Q: How can an antibody cover a helical surface's greasy side chains while accommodating the charged and polar groups among them? That is the problem posed by this site on an immunity protein from Leuconostoc.

The target sequence is: MRSAIKWYTGGQERGKAALELLTQLRQQVDGAEYVALQEILASYFKEIKTETGSIPLILSRMNLDISRVMINNHIVLPSDAQKTLKKLTELSQIRYGY

The starting antibody Fv is: VH: QVQLQESGPGLVKPSETLSLTCTVSGGSSDWDYKIWGWIRQPPGKGLEWIGSILVILGPLYNPSLKSRVTISVDTSKNQFSLKMNSMTAADTAVYYCARLDPYADDDSNRVTGYYIAYWGQGTLVTVSS VL: QSALTQPPSVSGAPGQRVAISCTGSSANIGAGDVVHWYQQLPRTAPKLLIYGNSNRPSGVPDRFSGSQSGTSASLVITGLQPEDEADYFCQSYDYSTASGVFGTGTKVTVL

Backbone model:
């Protein structure tokens, strides 16, 4: 029946969780100093929502891109945004079943 | 310049937890924007990435080790740490702490991984009964 | 399985050219990630030799050069010197596992 559903929906559930966290994070970092971060968050939201590729590969690339933007711009996050970002990053470390 | 030094026990009994600390000196106070990592090398063998941490994003671990590894940062002591549970003889290795840096390419929008800019001296951890 | 493939050893006489290959996959080098190289002299920690495919940090002689194409990278040593005898490791990022990945290592012997 649905014995394999958890494996295949695990990627879909991770994608859905990522979209929710991205929406939350974008609301939490609303200011001129966050423009570069907002742009990459919006781009990855679109990429995940349209399912243009493998969710694990997209999330891995997103983590690196967020890291680069945060480091290069010395972005300081509000504490709620910090927590949201950590949850988002941790999604890339959840193992998928094939 | 930036210097990293591992400290911790050189001998661990099987099934016990390894705890290592890396003390960083000569660096800036910009800890939240540095990437700190752990790598190991079994004697006479190659390098294996254990994991890394960027404080603002959290840790990333080698999937084969993730279930037993924790990396943490204590900025007040200029230290970051590795804990690895359930040690076995296969975990005998030289353990290196490291600072990782992003690669920036001015003419490319490619997203790239990190490289190891600075290596610690290494500490041998032997797992033996 | 998640290692980049390198030849176990290469050798050359002083003054010769040697090349070390580093072969990955579409999930790392082939996904557009760059390759970094480390030199490990006997009984020492590795040190950065080449980063971002072809950049040399200060203090690395220009006889060391790197390149990348497709799913592979290459480190070339020209004018081989006795002090170049060491282990060499490539490294990239594997996007499918969200982790760093090292090459299997190459021992360079100077004859």
């Amino acid at each position: 029946m649905r014995s394999a559903i958890k494996w295949y929906t695990g990627g879909q559930e991770r994608g859905k969780a990522a979209l929710e966290l991205l929406t939350q994070l974008r609301q939490q970092v609303d200011g001129a100093e966050y423009v570069a971060l907002q742009e990459i968050l919006a781009s990855y939201f679109k990429e995940i929502k349209t399912e243009t590729g493998s969710i694990p590969l997209i999330l891995s690339r997103m983590n690196l891109d967020i890291s680069r933007v945060m480091i290069n711009n010395h972005i300081v996050l509000p504490s709620d945004a910090q927590k949201t970002l950590k949850k988002l990053t941790e999604l890339s470390q959840i193992r998928y079943g094939y | 310049q930036v210097q990293l030094q591992e400290s911790g026990p050189g001998l661990v009994k099987p099934s016990e937890t390894l705890s290592l600390t890396c003390t960083v000196s000569g660096g800036s106070s910009d800890w939240d924007y540095k990437i700190w990592g752990w790598i190991r090398q079994p004697p006479g063998k190659g390098l294996e990435w254990i994991g890394s941490i960027l404080v603002i994003l959290g840790p990333l671990y080698n999937p084969s080790l993730k279930s037993r590894v924790t990396i943490s940062v204590d900025t007040s002591k200029n230290q970051f740490s590795l804990k690895m549970n359930s040690m076995t003889a296969a975990d005998t290795a030289v353990y290196y702490c490291a600072r990782l840096d992003p690669y920036a390419d001015d003419d490319s929008n490619r997203v790239t991984g990190y490289y190891i800019a600075y290596w610690g001296q290494g500490t041998l951890v032997t797992v033996s009964s | 399985q998640s290692a980049l493939t390198q030849p176990p050893s290469v050798s050359g006489a002083p003054g010769q050219r040697v090349a070390i290959s580093c072969t990955g996959s579409s999930a790392n080098i082939g996904a557009g990630d760059v390759v970094h190289w480390y030199q490990q002299l006997p009984r020492t920690a590795p040190k950065l030799l080449i980063y971002g495919n072809s950049n040399r940090p200060s203090g690395v002689p220009d006889r060391f050069s790197g390149s990348q194409s497709g799913t592979s990278a290459s480190l070339v040593i020209t004018g081989l010197q006795p002090e170049d005898e060491a282990d060499y490791f490539c490294q990239s990022y594997d996007y499918s596992t969200a982790s760093g990945v090292f090459g299997t290592g190459t021992k360079v012997t100077v004859l």

A: All structures and binding outcomes here are computed, not measured. H: and L: mark the binder's heavy and light chains, each numbered sequentially; unprefixed residues are the target's. Each mutant is compared with the parent sequence, the best design so far.

Q: Does H:Y33→R + L:Y95→I increase predicted binding, decrease it or leave it unchanged?

A: Predicted binding decreases sharply, and no reliable pose emerges. In CDR-H1, H:Y33 lies against M70, H74 and I75 and hydrogen-bonds to the I75 backbone. In CDR-L3, L:Y95 covers S60, R61 and L64. Arginine may suit the greasy patch poorly, but neither replacement is isolated.

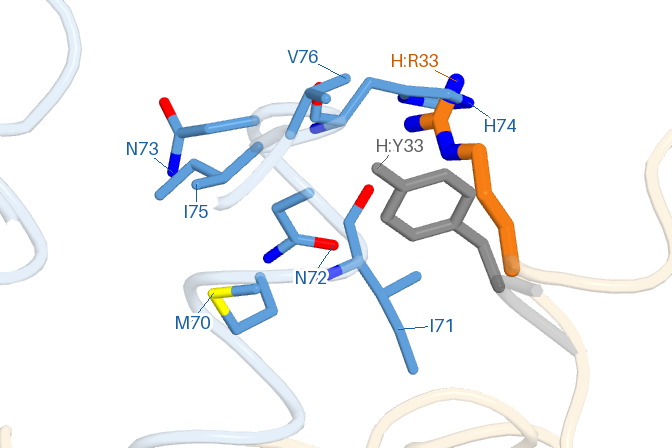
H:Y33→R overlaid on the parent pose near M70, H74 and I75, with the old side chain gray, the new orange and target residues blue. Each close-up shows one of several predicted models, with close polar atoms joined by dashes; only those that persist from model to model count as bonds in the text.

Q: Is modelled binding enhanced by H:L54→V + H:L60→F?

A: No, it is greatly diminished in the model, with no trustworthy pose. These CDR-H2 leucines meet S67 and I71 (H:L54) and Q93 (H:L60). Valine could fall short, or phenylalanine could crowd its neighbours.

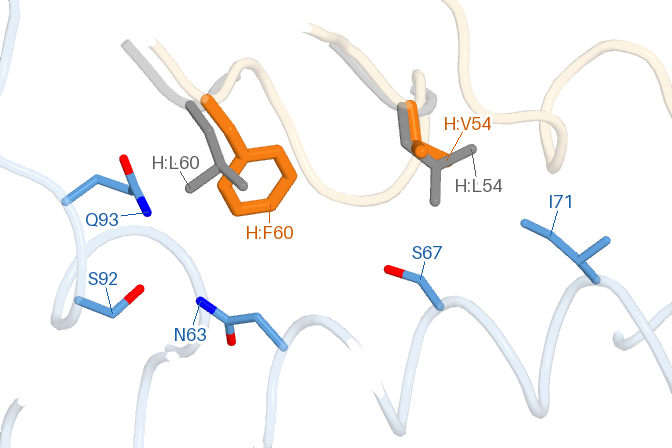
H:L54→V + H:L60→F near S67, I71 and Q93.

Q: How does predicted affinity change with H:R110→Y?

A: Predicted affinity falls steeply, and the pose becomes uncertain. This CDR-H3 arginine has no consistent target contact, so the contacts leave the loss unexplained.

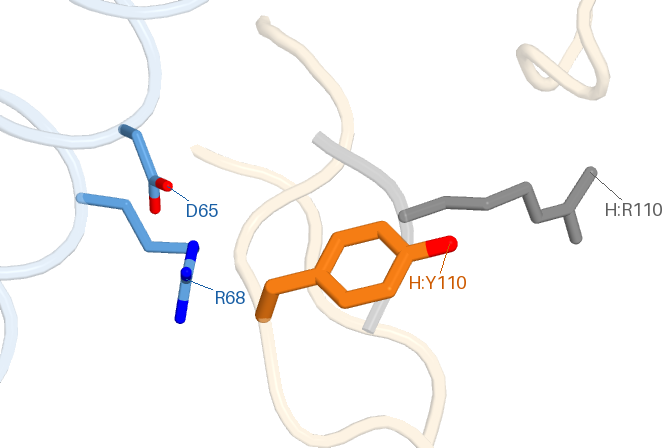
H:R110→Y overlaid on the parent pose near D65 and R68.

Q: Would L:Y95→L be expected to outcompete the parent sequence?

A: Plausibly not; they look evenly matched in the model. Leucine loses L64 but keeps S60, R61 and the backbone hydrogen bond to S60, so a ring seems optional. The parent sequence stays.

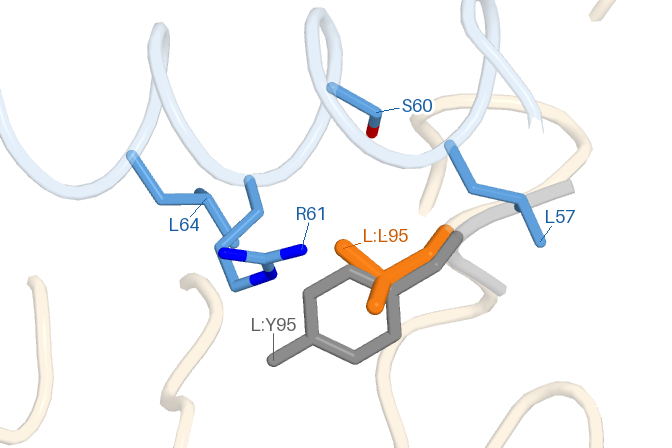
L:Y95→L beside S60, R61 and L64.

Q: How would you classify the computed effect of H:Y114→K?

A: As a large decrease in computed binding, without a dependable pose. This CDR-H3 tyrosine rests on L64 and S67 and hydrogen-bonds to S67. Lysine probably substitutes poorly, bringing charge where a ring covers a leucine.

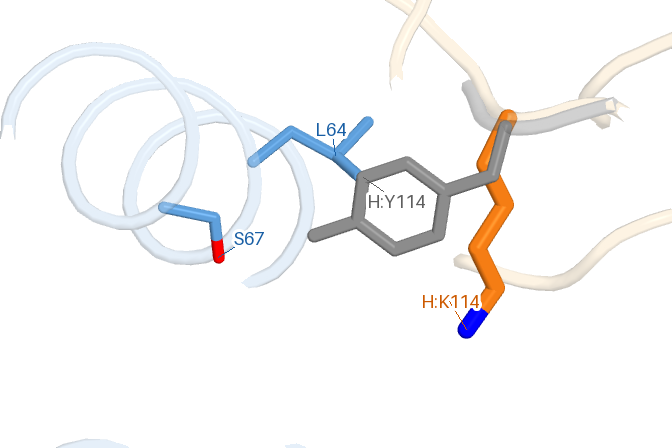
H:Y114→K overlaid on the parent pose near L64 and S67.

Q: Does H:L57→M + H:V111→T enhance predicted binding?

A: Yes, predicted binding is greatly enhanced, and this becomes the parent sequence. In CDR-H2, methionine keeps leucine's S67 and L85 contacts, adds I66 and makes a backbone hydrogen bond to T89. In CDR-H3, valine lies against R61, L64 and D65; threonine meets L64 and R68, hydrogen-bonding to the L64 backbone and, through its own backbone, to D65. L:Y95 also reaches L57. Methionine's flexibility and threonine's polarity could each help, but the credit cannot be divided.

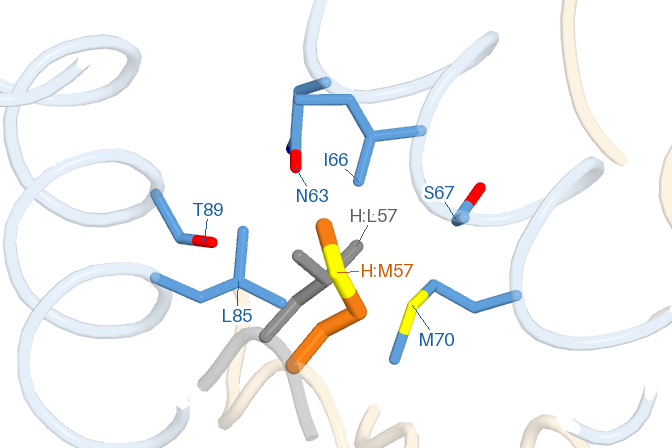
H:L57→M among I66, S67, L85 and T89.

Q: What happens to predicted affinity with L:S96→I?

A: Predicted affinity holds steady, so the replacement is not kept. This CDR-L3 serine has no lasting contact. Isoleucine reaches L57, but the H:M57 hydrogen bond to T89 disappears, perhaps cancelling the gain.

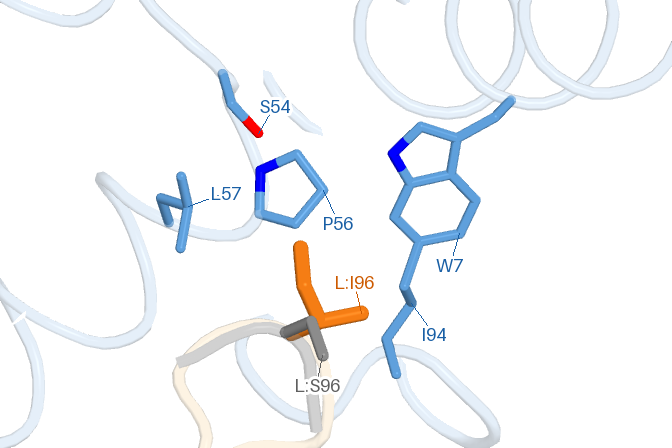
L:S96→I near P56 and L57.

Q: Would H:Y114→R beat the parent sequence in the model?

A: No, it is predicted to lose badly, with no credible pose. Tyrosine covers L64 and hydrogen-bonds to S67. Arginine fares like lysine, suggesting that a flexible cation cannot replace this ring.

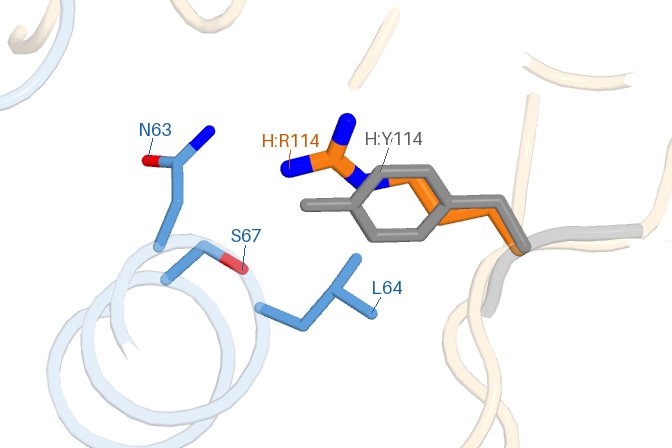
H:Y114→R overlaid on the parent pose near L64 and S67.

Q: Is predicted binding increased, decreased or unchanged by H:Y33→F?

A: It is predicted to decrease. Phenylalanine keeps H74 and I75 and trades M70 for I71, but lacks the hydroxyl that bonds to the I75 backbone. H:D30 also stops packing against H74, though H:T111 now packs against D65. The hydroxyl probably helps seat the loop.

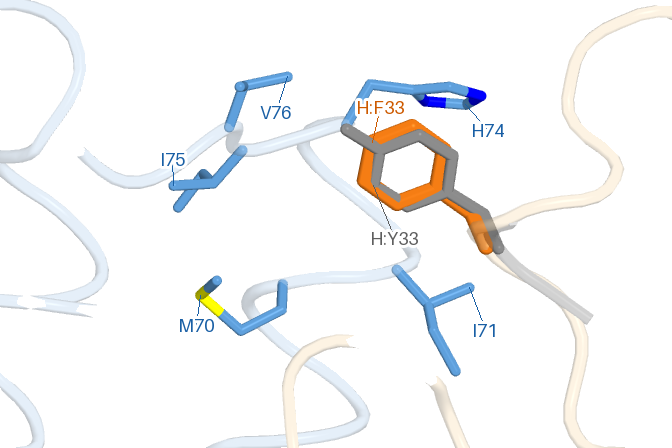
H:Y33→F beside M70, I71, H74 and I75.

Q: Is computed binding enhanced by H:R110→G + H:G113→P?

A: No, computed binding is much diminished, and the pose is unresolved. In the parent sequence, H:R110 sits near the like-charged R61, and H:G113 grazes L64. Removing that charge might seem helpful, but both replacements alter backbone freedom and could reshape CDR-H3.

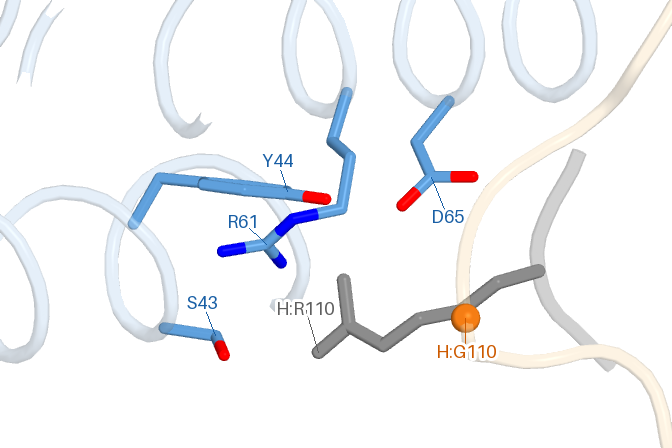
H:R110→G overlaid on the parent pose near R61 and D65.

Q: Describe the change in predicted affinity from L:Y93→V.

A: Predicted affinity falls. This CDR-L3 tyrosine presses against L64, which the shorter valine only brushes, and L:Y95 loses L57. New contacts from H:P102 to R68 and H:T111 to D65 apparently do not compensate.

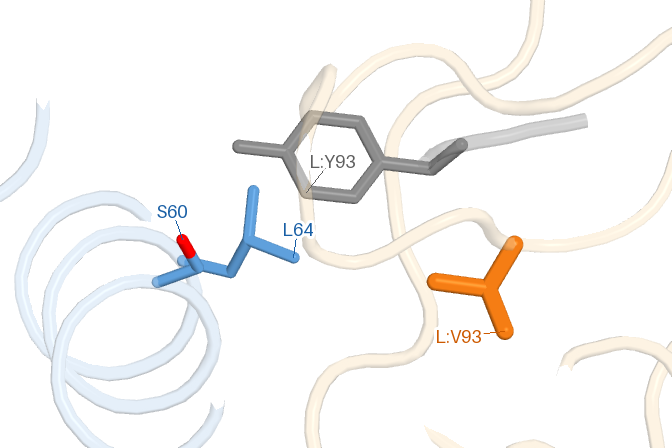
L:Y93→V near S60 and L64.

Q: Would H:I56→P be predicted to outcompete the parent sequence?

A: Plausibly not; the predictions are level, and isoleucine stays. In CDR-H2, proline keeps M70 but loses the backbone hydrogen bond to Q82. H:Y33 gains I71 and H:P102 gains R68, possibly balancing that loss.

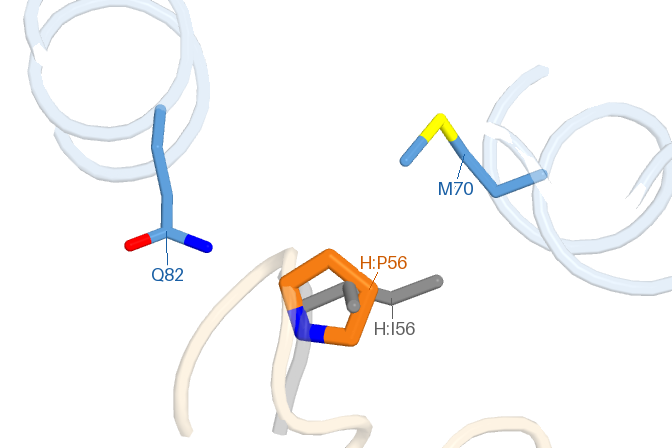
H:I56→P beside M70 and Q82.

Q: Classify the modelled effect of L:Y95→F on binding.

A: Modelled binding is unchanged, and tyrosine stays. Phenylalanine preserves the contacts with L57, S60, R61 and L64 and the backbone hydrogen bond to S60. Unlike the H:Y33 hydroxyl, this one seems dispensable.

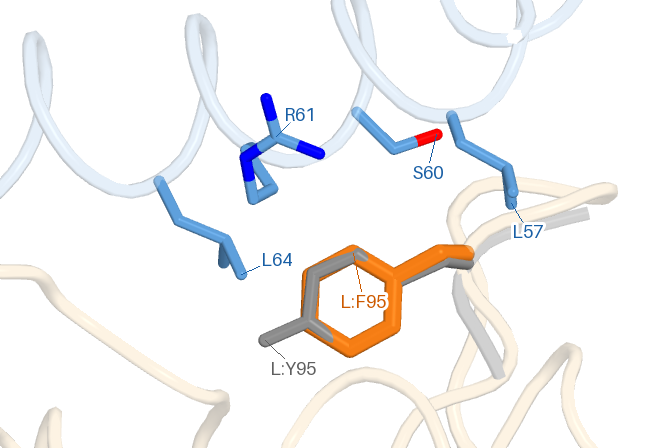
L:Y95→F against L57, S60, R61 and L64.

Q: Does H:A104→F enhance predicted binding?

A: Yes, predicted binding is enhanced, giving a new parent sequence. This CDR-H3 alanine scarcely reaches R68, whereas phenylalanine lies against it, and H:T111 adds packing with D65. An aromatic face plausibly suits arginine's long chain and flat, charged tip.

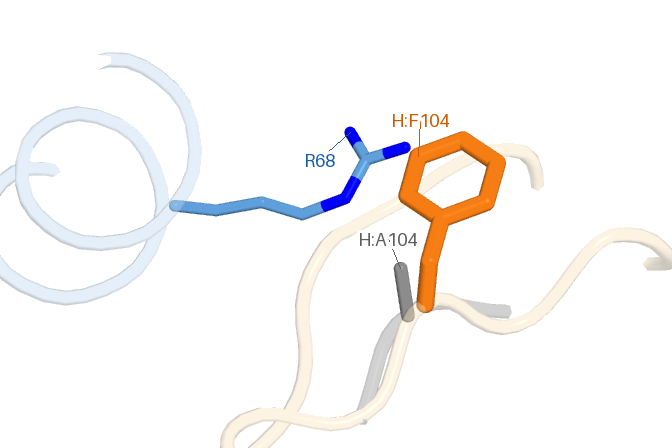
H:A104→F beside R68.

Q: How does predicted affinity respond to H:Y33→L + L:Y93→S?

A: Predicted affinity falls steeply. Leucine keeps only H74, losing M70, I75 and the hydrogen bond, while serine lets go of L64. H:D30 also loses its hydrogen bond to H74. Added packing on Q82, R68 and S67 seems not to compensate. Each tyrosine is missed when replaced alone, so both replacements may contribute.

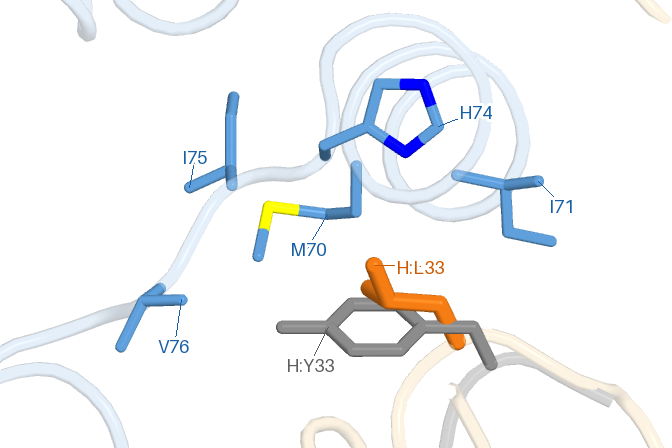
H:Y33→L near M70, H74 and I75.

Q: Would H:R110→Y be expected to outcompete the present parent sequence?

A: No, it is predicted to lose by a wide margin again. Tyrosine packs against R61 and removes the like-charge pairing, so the contacts offer no explanation. The arginine may support the loop's shape.

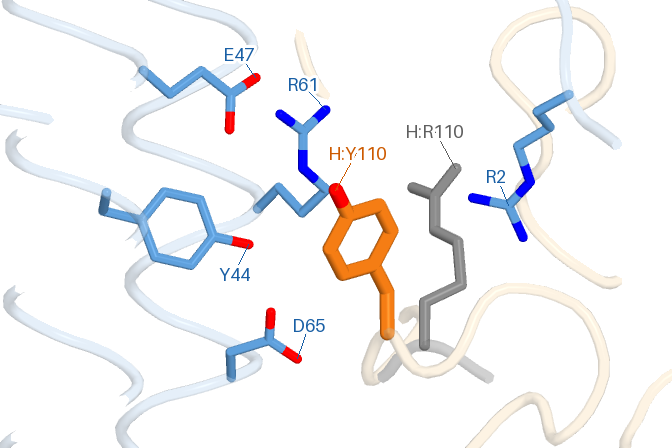
H:R110→Y near Y44, R61 and D65.

Q: Does H:P102→L increase predicted binding, decrease it or leave it unchanged?

A: Predicted binding increases, and the mutant becomes the parent sequence. In CDR-H3, proline touches I71, while leucine spreads across L64, S67 and R68. That broader cover apparently outweighs losing the H:T111 backbone hydrogen bond to D65 and the H:Y114 bond to S67.

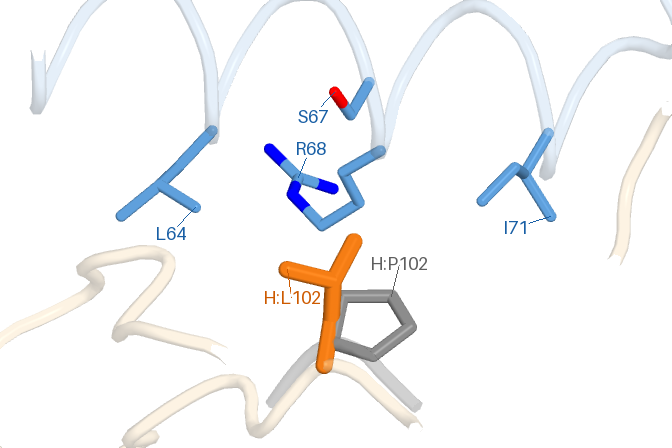
H:P102→L among L64, S67, R68 and I71.

Q: Is modelled binding enhanced by H:V55→I?

A: No, modelled binding is essentially unaltered, and valine stays. Either side chain at this CDR-H2 position merely skims K86, so the extra carbon seems to find little to cover.

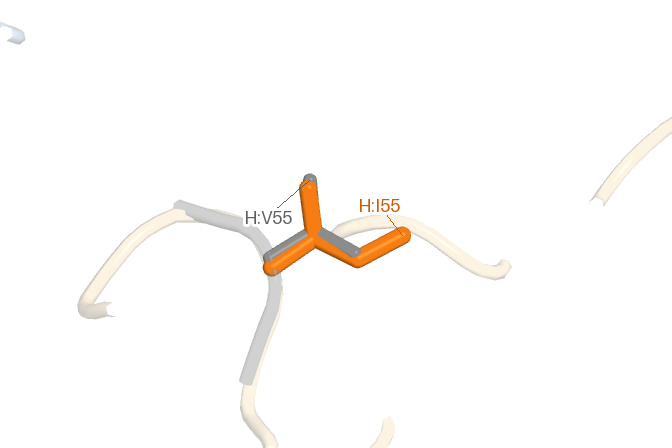
H:V55→I, with no target residue close enough to be drawn.

Q: Which design comes out best overall?

A: The one carrying H:L57→M + H:V111→T + H:A104→F + H:P102→L. It has a confidently modelled interface and is predicted to bind far better than the starting design.

Its sequence is: VH: QVQLQESGPGLVKPSETLSLTCTVSGGSSDWDYKIWGWIRQPPGKGLEWIGSILVIMGPLYNPSLKSRVTISVDTSKNQFSLKMNSMTAADTAVYYCARLDLYFDDDSNRTTGYYIAYWGQGTLVTVSS VL: QSALTQPPSVSGAPGQRVAISCTGSSANIGAGDVVHWYQQLPRTAPKLLIYGNSNRPSGVPDRFSGSQSGTSASLVITGLQPEDEADYFCQSYDYSTASGVFGTGTKVTVL

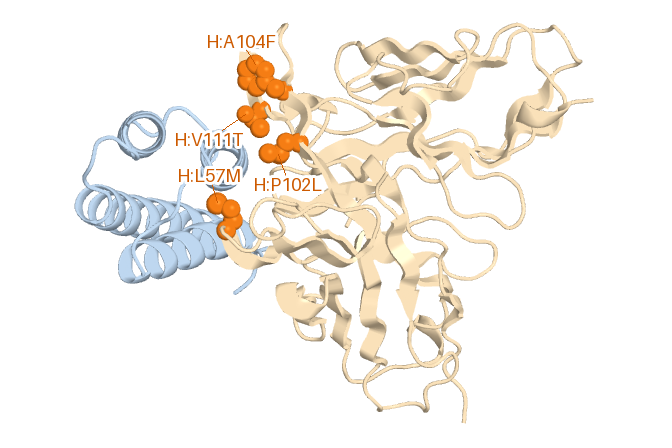
The whole final complex, with the target pale blue, the binder pale orange and side chains that differ from the start as orange spheres.

Q: What does this target want from a binder?

A: The predictions favor nonpolar cover along the helix from L64 to I71, supported by well-placed hydrogen bonds. Around L64, they favor tyrosines at H:114 and L:93 and leucine at H:102. R68 suits an aromatic ring at H:104. The patch around M70, H74 and I75 prefers tyrosine at H:33, with its hydroxyl reaching the I75 backbone. Methionine at H:57, against I66 and L85, and threonine at H:111, by D65 and R68, are favored as a pair. L:95 accepts tyrosine, phenylalanine or leucine, and extra bulk at H:55 or L:96 brings no predicted gain.

The predictions argue against positive charge at H:114, shrinking L:Y93, and combining valine at H:54 with phenylalanine at H:60. They also favor keeping H:R110, although its target contacts do not reveal why.